# An antibody Fv against an acidic loop of the exosporium leader peptide

Carboxylates on an exposed loop are costly to bury, because a binder must replace the water around them with suitable polar partners. This site on the exosporium leader peptide from Paenibacillaceae posed that problem, with acidic side chains interspersed among phenylalanine, proline and leucine. All structures and binding effects described here were computed rather than measured.

Target: MTQLIDFRTSTNIVLANEGFPATTFPLGTPVAFGQVGLNVTPSDDNGGIRVLIKGEVGLFIFPDLEFDPVFQVDVVRGTTMNDPIISTTFVQYLAEIPGIQDITITAADFNVPPPQAGPLIYTIFATSVNVELGRPGPENFNASAYTG

Starting Fv: VH: EVQLQESGPSLVKPSQTLSLTCSVTGDLVGNRKWSWIRKFPGNKLEYMGYIFRGGKTSYHPSLKSRISITRDTSKNQYYLQLNSVTTEDTATYYCASGSGAVWGAGTTVTVSS VL: DIVLTQSPATLSVTPGDSVSLSCRASQSVYGLLHWYQQKSHESPRLLIKYSSLSVSGIPSRFSGSGSGTDFTLSINSVETEDFGMYFCQQIEDSSFTFGGGTKLEIK

A model of the two together, with the target as the first chain:
């Protein structure tokens, strides 16, 4: 029987300027927009640890962009982009179609080694690959750990 | 670095077509959005339009009936054509990158009989 | 068309003064507004993008603020090379309208 071990949420931006950008995603630099720490221990492990991950990030395509934007979302088991990457999503947009875009992702991690001490950490990053993009929100992230 | 240079006639007669060339160095003309902007006597700026990757164009609504922006990837140039000019089209014409980060030096065009 | 009204039309100052230039839009442009400088016999230069974002190579004495309809360009401690014309531009709609400009001149 599958058992929920822990569920954690992270909300970074609810809404800015009614979906209008307040800040930006800079060119080429990953921006952490959510992080959760799950209470998972080796004693919780009953046939493997599985984690369901969900994220949401809003972006704004400026009307005067010179290039078609590429946006990247990464889910990491850990705290940095040097830690194991669980999921990578790329989306390409047309520069001539400006405005708000919303990205939702679902990712899964399995055979997760339970930490000996401290929380099981997941972090979600957004990278605006080739142009600067608006950062209007929303920004949401959650993860659920299961066993059995 | 990207550099832009306008060229074309300095004098055009009313009712004729104004044709200008922008020469691009430091990038391929097909790689980004390029625009035309003009400054009238009295320091009023007007955004005229742009050409984007794949040759798509967008024009200021007041000019849409008589403006054409095109490009030639083999010469690495893009062009402005403005039909049926009047003395009110007398201005300094600039080519610029789509974001306004890079501008040419400008070329002054006088429309008079 | 979205009309941008810049004020004052002319601003006479002494080097070292701090100044603010106003741009008002006829309808909300949100944060979609740029500021340009144009000196005599030069091309326009982008100073501030998207109301308040810095542009590489622009001195830190230039800053922008505002959203909706009211926008401000601030110059902290004006230098002699700052005299010239200043324009705002909205990019909310496809007309990409410019303001009428403010002339910054030596007193």
């Amino acid at each position: 029987m599958t058992q929920l071990i822990d569920f954690r949420t992270s909300t970074n931006i609810v809404l800015a300027n009614e979906g209008f950008p307040a800040t930006t995603f800079p060119l080429g630099t990953p921006v952490a927009f959510g992080q959760v720490g799950l209470n998972v221990t080796p004693s919780d492990d009953n046939g493997g640890i599985r984690v369901l991950i969900k994220g949401e990030v809003g972006l704004f395509i400026f009307p005067d962009l010179e290039f078609d934007p590429v946006f990247q979302v990464d889910v990491v088991r850990g705290t940095t982009m040097n830690d194991p990457i669980i999921s990578t999503t790329f989306v390409q947009y047309l520069a001539e179609i400006p405005g708000i875009q919303d990205i939702t992702i679902t990712a899964a991690d399995f055979n997760v080694p339970p930490p000996q001490a401290g929380p099981l950490i997941y972090t979600i990053f957004a990278t605006s690959v080739n142009v600067e993009l608006g950062r209007p929100g929303p920004e949401n992230f959650n993860a659920s750990a299961y066993t059995g | 670095e990207v550099q832009l240079q306008e060229s074309g006639p300095s004098l055009v007669k009313p009712s004729q077509t104004l044709s200008l060339t922008c020469s691009v160095t430091g990038d391929l003309v097909g790689n980004r959005k390029w625009s035309w902007i003009r400054k009238f006597p009295g320091n009023k700026l007007e955004y005229m339009g742009y050409i984007f990757r794949g040759g798509k164009t967008s024009y200021h609504p007041s000019l849409k009936s008589r403006i054409s922006i095109t490009r030639d990837t083999s010469k690495n140039q893009y062009y402005l054509q403005l039909n049926s000019v009047t003395t009110e089209d007398t201005a300094t014409y600039y080519c610029a990158s789509g974001s306004g980060a890079v501008w040419g030096a400008g070329t002054t065009v006088t429309v008079s009989s | 068309d979205i009309v941008l009204t810049q004020s004052p039309a002319t601003l006479s100052v002494t080097p070292g003064d701090s100044v603010s230039l106003s741009c008002r839009a006829s309808q909300s442009v949100y944060g979609l507004l740029h500021w340009y400088q144009q000196k005599s016999h030069e091309s326009p230069r982008l100073l501030i993008k998207y109301s308040s974002l810095s542009v590489s190579g622009i001195p830190s004495r230039f800053s922008g603020s505002g959203s909706g309809t009211d926008f401000t360009l601030s110059i902290n401690s004006v230098e002699t090379e700052d005299f010239g014309m200043y324009f705002c531009q909205q990019i909310e709609d496809s007309s990409f309208t410019f303001g009428g400009g403010t002339k910054l001149e030596i007193k």

Numbering is sequential along each chain. Binder residues are labelled heavy or light, and unlabelled residues belong to the target. Each step was compared with the template, the best design up to that point.

## The partners of D64 and E66

Step 1, heavy R32->H + light Y50->F, ranked far worse than the starting design. Heavy R32 had formed a salt bridge with E66 and rested against F67, while light Y50 had hydrogen-bonded to D64. The variant could not be docked reliably, so losing polar partners for both acids was only a plausible explanation.

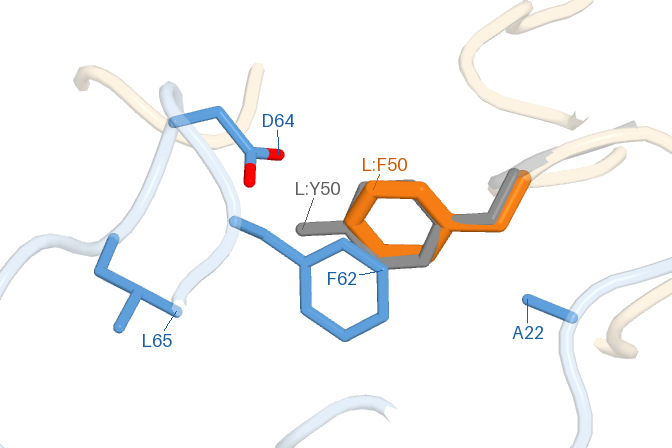
Light Y50->F near target F62 and D64, with the old side chain gray, the new one orange and target residues blue. Only one of the repeated predictions is pictured each time, with dashes for its possible hydrogen bonds; the discussion ignores those that don't recur across predictions.

In step 2, light H34->R left predicted affinity essentially unchanged. A salt bridge to D64 replaced the histidine's hydrogen bond, but the heavy G98 backbone lost its bond to E66. Extra charge brought no net benefit, and the histidine stayed.

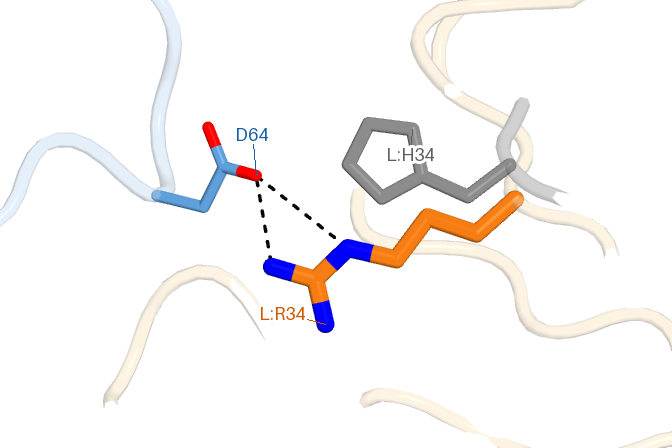
Light H34->R beside target D64.

Step 3, heavy N31->G + heavy K33->R, was predicted to bind better and became the template. Heavy position 31, in CDR-H1, remained at the fringe of the interface. The arginine kept the lysine's bonds to the L65 and E66 backbone, lost that to P63, and lay against D64 and E66. Its broad cationic group probably suited the acidic loop, although neither edit was tested alone.

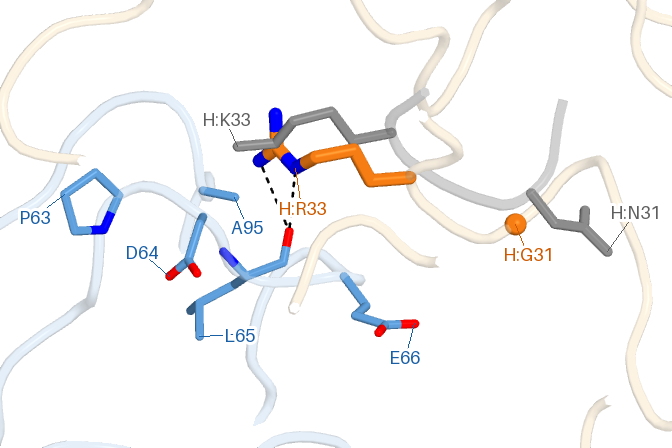
Heavy K33->R and heavy N31->G near target P63, D64, L65 and E66.

## CDR-H3 and the neighboring CDR2 loops

Predicted affinity decreased sharply in step 4, heavy R53->D + heavy S99->Y. In CDR-H2, a salt bridge with D68 gave way to an acid facing an acid. In CDR-H3, the tyrosine leaned on D64 and lost the serine's hydrogen bonds to E66. Either change could have been costly.

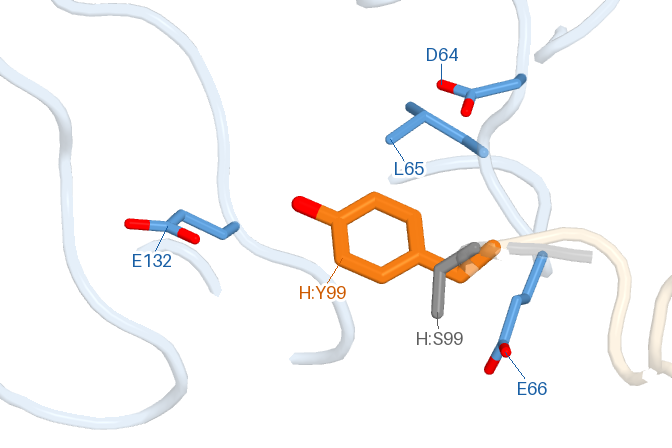
Heavy S99->Y near target D64, L65 and E66.

Step 5, heavy S97->D, scored below the template. The serine had hydrogen-bonded to E66, whereas the aspartate put a negative charge beside it. This single edit suggested repulsion between the carboxylates.

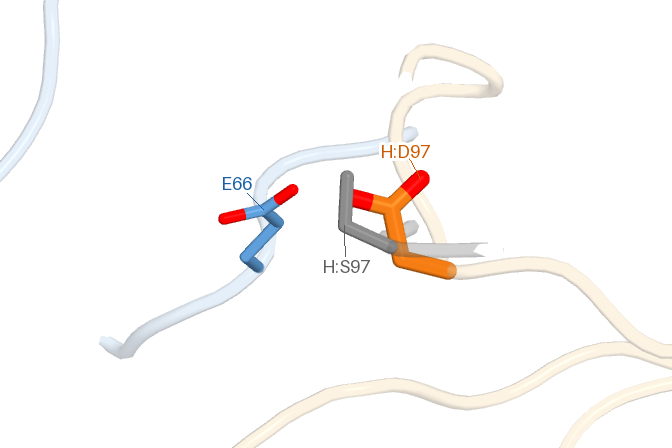
Heavy S97->D beside target E66.

Heavy S97->R + heavy G98->N, in step 6, was expected to reduce affinity. The arginine formed a salt bridge with E66, and the asparagine bonded to the D64 backbone. However, heavy R33 lost its backbone bond to E66, and heavy F52 left F67. The larger side chains may have disturbed the loop's fit, offsetting the favorable charge.

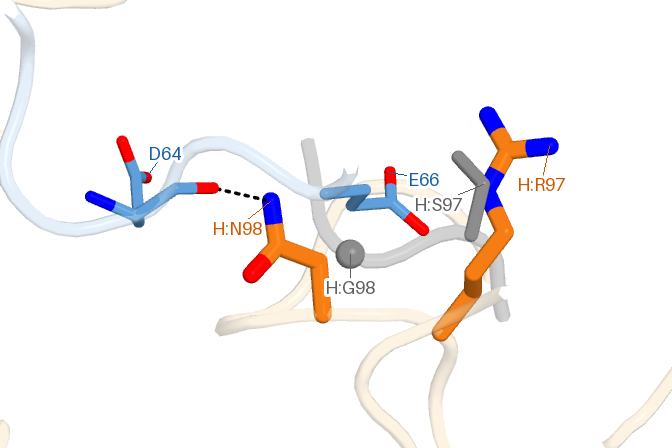
Heavy S97->R and heavy G98->N near target D64 and E66.

Step 7, light L53->V, ranked level with the template and was not retained. The leucine had only grazed A22 and T24, and the valine was similarly distant from T24 and E132. This edge of CDR-L2 apparently contributed little.

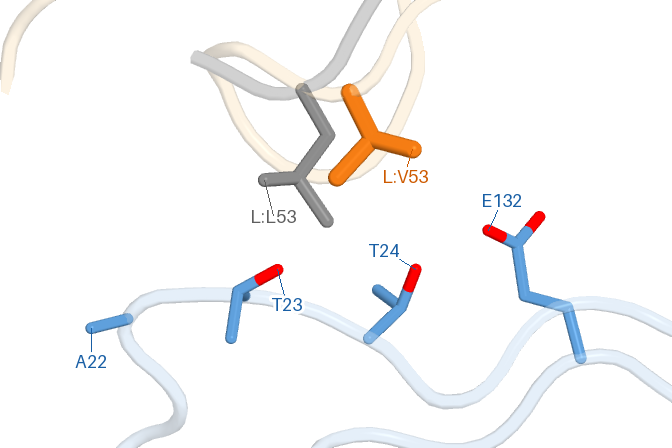
Light L53->V near target A22, T24 and E132.

For step 8, heavy S97->H + heavy S99->Y, the variant scored far below the template. Both serines had hydrogen-bonded to E66. No dependable complex was obtained, so crowding of the glutamate by the rings was an inference only.

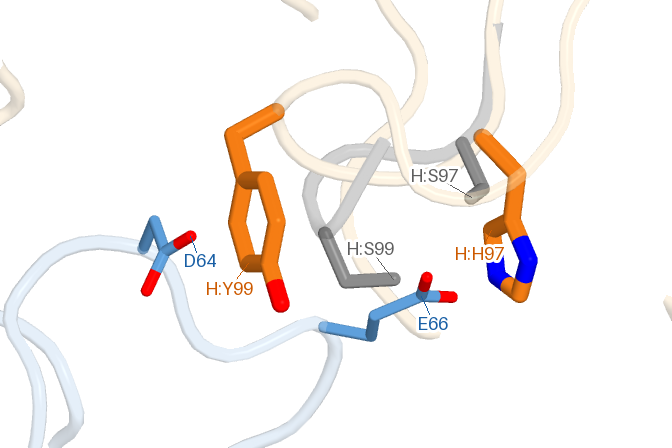
Heavy S97->H and heavy S99->Y near target D64 and E66, with the variant laid onto the earlier design's pose.

Step 9, light Y50->F alone, was predicted to bind worse. The ring still lay against F62, but both its hydrogen bond and its packing with D64 disappeared. Since only a hydroxyl had been removed, that group appeared to matter for holding D64.

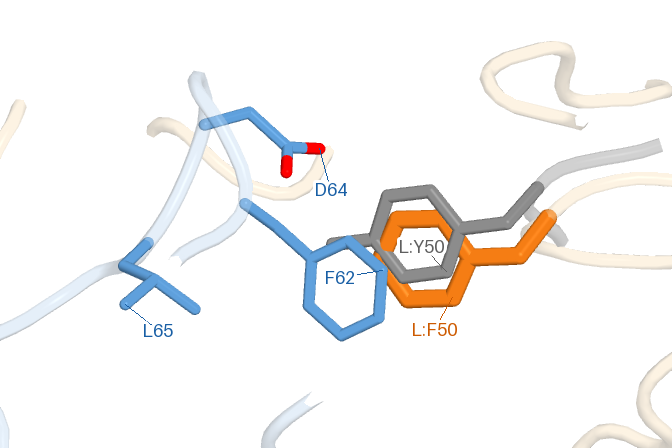
Light Y50->F near target F62, D64 and L65.

Step 10, heavy R33->Q + light Y50->F, also ranked worse. The neutral glutamine bonded to the E66 backbone but gave up the arginine's contacts with D64 and L65, and the phenylalanine again offered D64 no hydrogen bond. Because the light edit had been unfavorable alone, the glutamine's own effect remained unclear.

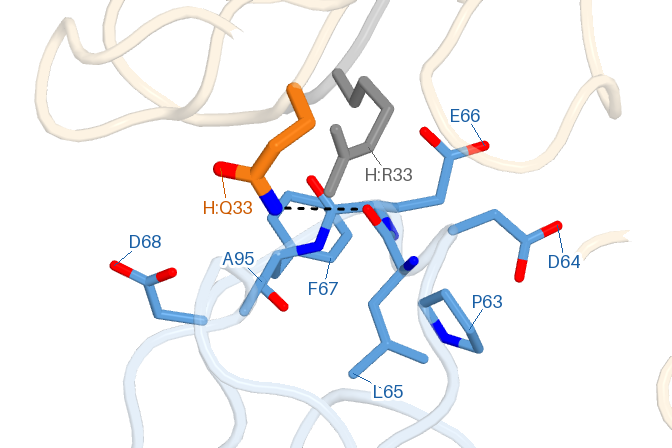
Heavy R33->Q near target D64, L65, E66 and F67.

## The CDR3 loops and the surrounding aromatics

Predicted affinity held steady in step 11, heavy S99->G + light I91->V. The glycine exchanged the serine's bonds to E66 for a backbone bond to D64, while the valine kept contact with D64 but not P63. The serine hydroxyl thus seemed dispensable in this pairing. The template was unchanged.

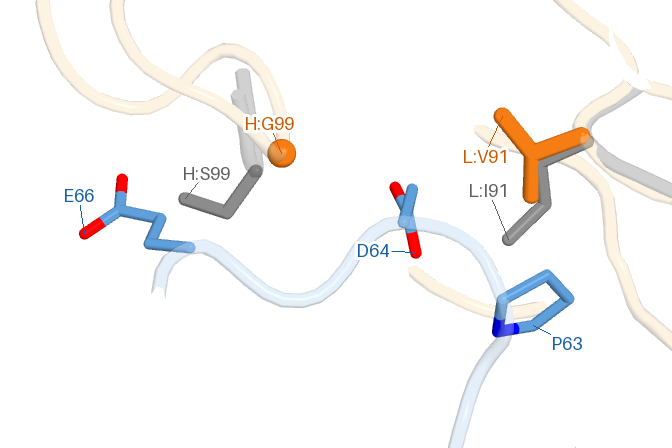
Heavy S99->G and light I91->V near target P63, D64 and E66.

Step 12, heavy S97->T + light F96->W, was expected to enhance affinity, and both edits were carried forward. Threonine preserved the hydrogen bond to E66, and tryptophan in CDR-L3 sat against D64 as phenylalanine had. Light Y30 and light L53 regained contact with F20 and T24, respectively. Slightly fuller side chains may have fitted more snugly, but the contacts did not show which edit helped.

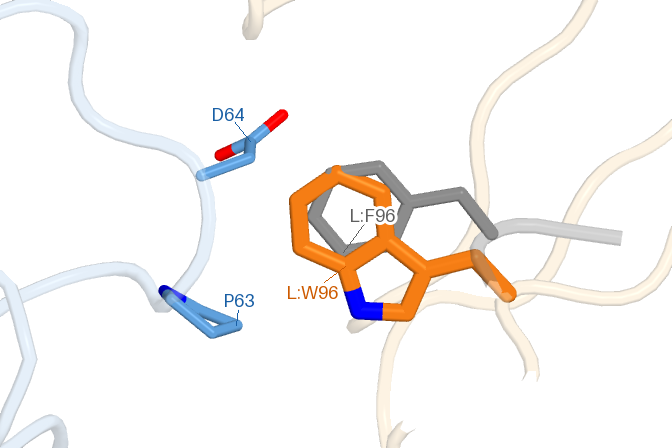
Light F96->W near target P63 and D64.

In step 13, heavy F52->Y scored about the same as the template and was set aside. The phenylalanine had covered E66, F67 and A95, whereas the tyrosine hydrogen-bonded to D68 and touched A95 and E96. Salt bridges from heavy R32 to E66 and heavy R53 to E96 were lost, perhaps cancelling the gain.

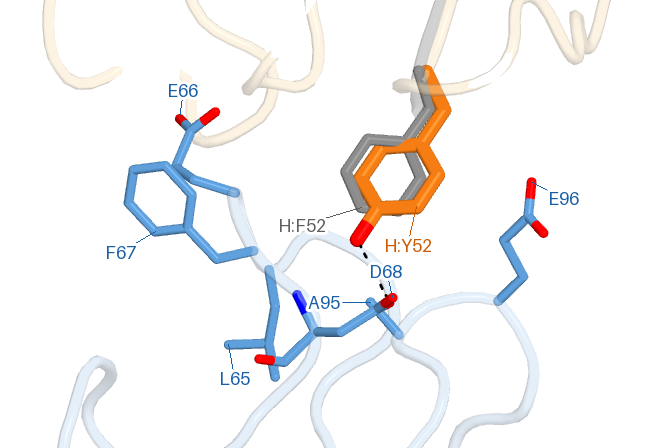
Heavy F52->Y near target E66, F67, D68, A95 and E96.

Step 14, heavy R33->V + heavy S99->I, was predicted to bind far worse. Both new residues kept bonds to E66 through their own backbones. However, the arginine's bonds to the P63 and L65 backbone vanished, as did the serine's side-chain bond to E66. Hydrocarbon now flanked the glutamate, probably a poor substitute for water.

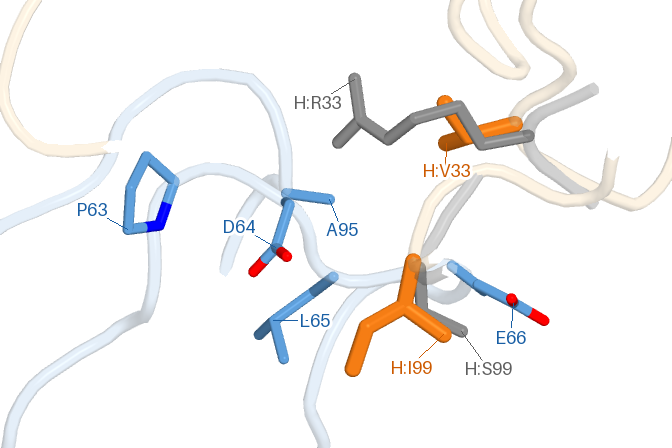
Heavy R33->V and heavy S99->I near target P63, D64, L65 and E66.

Predicted affinity decreased in step 15, heavy T97->S + light W96->R. The restored serine still bonded to E66. The arginine reached the P63 backbone but neither packed against D64 nor formed a salt bridge with it. Losing the aromatic surface was a likely cause, though the reversion may have contributed.

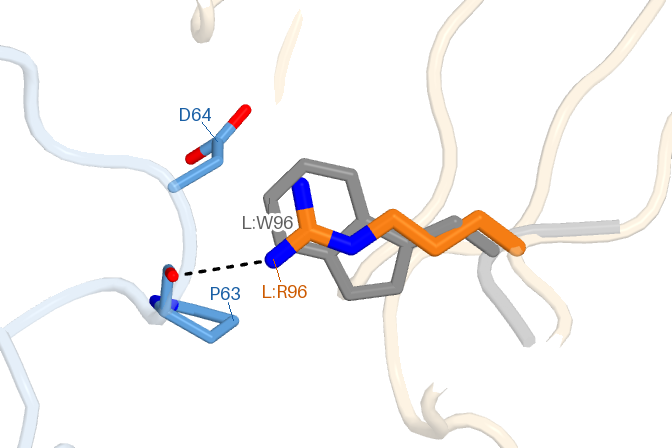
Light W96->R near target P63 and D64.

Step 16, light G31->S + light Y50->W, ranked worse than the template. The serine in CDR-L1 touched F20, and the tryptophan kept a hydrogen bond to D64 while extending to L65 and E132. Across the interface, heavy R33 lost its backbone bond to E66, heavy F52 left F67, and heavy R53 lost its salt bridge with E96. Added bulk on the light side may have shifted the target.

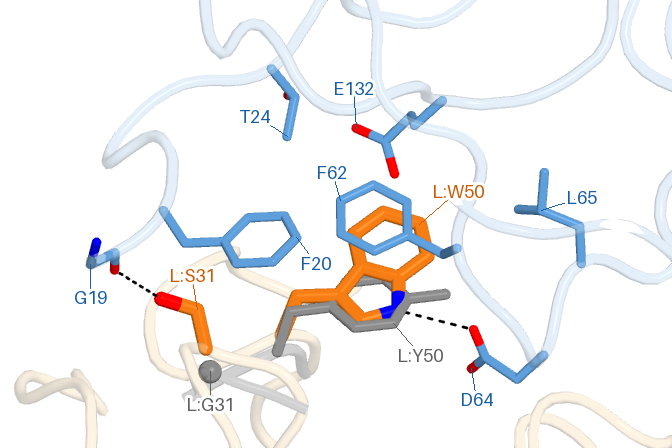
Light Y50->W and light G31->S near target F20, F62, D64, L65 and E132.

With step 17, heavy G98->K, predicted affinity increased and the edit was kept. The glycine had offered only a backbone bond to E66. The lysine retained it, ran alongside D64, bonded to the P63 and L65 backbone and formed a salt bridge with E96. Heavy R33 moved away from D64 and L65 and paired with D68. The long cationic side chain apparently took over the loop's carbonyls, freeing the arginine for another acid.

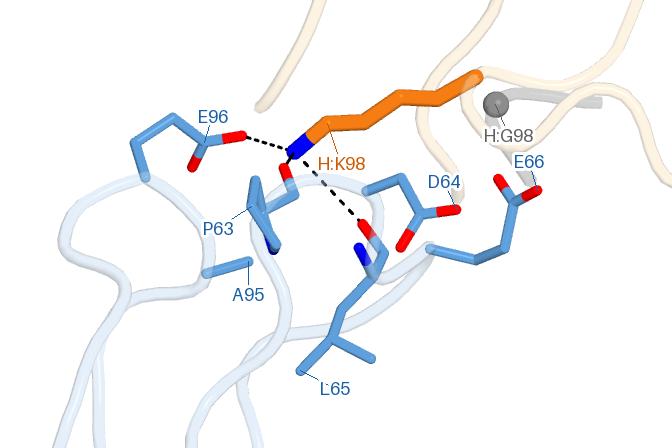
Heavy G98->K near target P63, D64, L65, E66 and E96.

## The assembled interface

The best design came from step 17 and ranked far better than the start, with a confidently predicted interface. It carried heavy N31->G + heavy K33->R + heavy S97->T + heavy G98->K + light F96->W.

Final Fv: VH: EVQLQESGPSLVKPSQTLSLTCSVTGDLVGGRRWSWIRKFPGNKLEYMGYIFRGGKTSYHPSLKSRISITRDTSKNQYYLQLNSVTTEDTATYYCATKSGAVWGAGTTVTVSS VL: DIVLTQSPATLSVTPGDSVSLSCRASQSVYGLLHWYQQKSHESPRLLIKYSSLSVSGIPSRFSGSGSGTDFTLSINSVETEDFGMYFCQQIEDSSWTFGGGTKLEIK

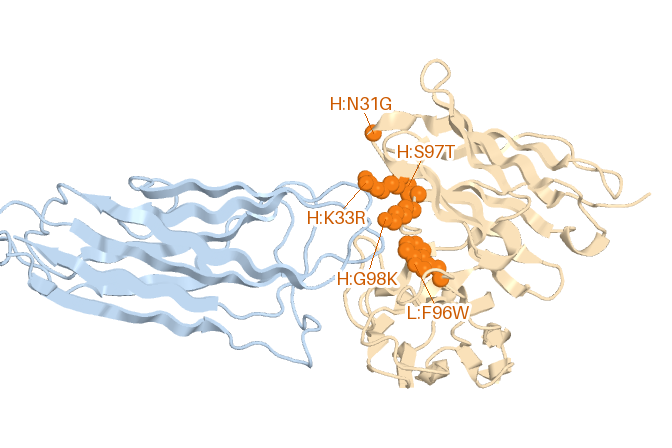
The whole final complex, with the target pale blue, the binder pale orange and side chains that differ from the start as orange spheres.

The predictions favored a binder centered on the target loop from P63 to D68. Long cationic side chains at heavy 33 and 98 served its backbone and nearby E96, with lysine at heavy 98 the only improvement traced to a single edit. Heavy R33 and heavy R53 paired with D68. Around E66, the preference was for small residues: threonine or serine at heavy 97, and serine or possibly glycine at heavy 99. D64 was best served by the hydroxyl of light Y50, a donor at light 34 and an aromatic ring at light 96. Light Y30, light L32 and the light Y50 ring covered the hydrophobic patch formed by F20, F62 and P63.

The predictions argued against an acid at heavy 97 and against removing the light Y50 hydroxyl. Less directly, since the edits were paired, they disfavored an acid at heavy 53, neutral replacements at heavy 33 and bulky residues at heavy 97 or 99. Positive charge was not sufficient in itself, and was favored where it added partners while leaving the target loop well supported.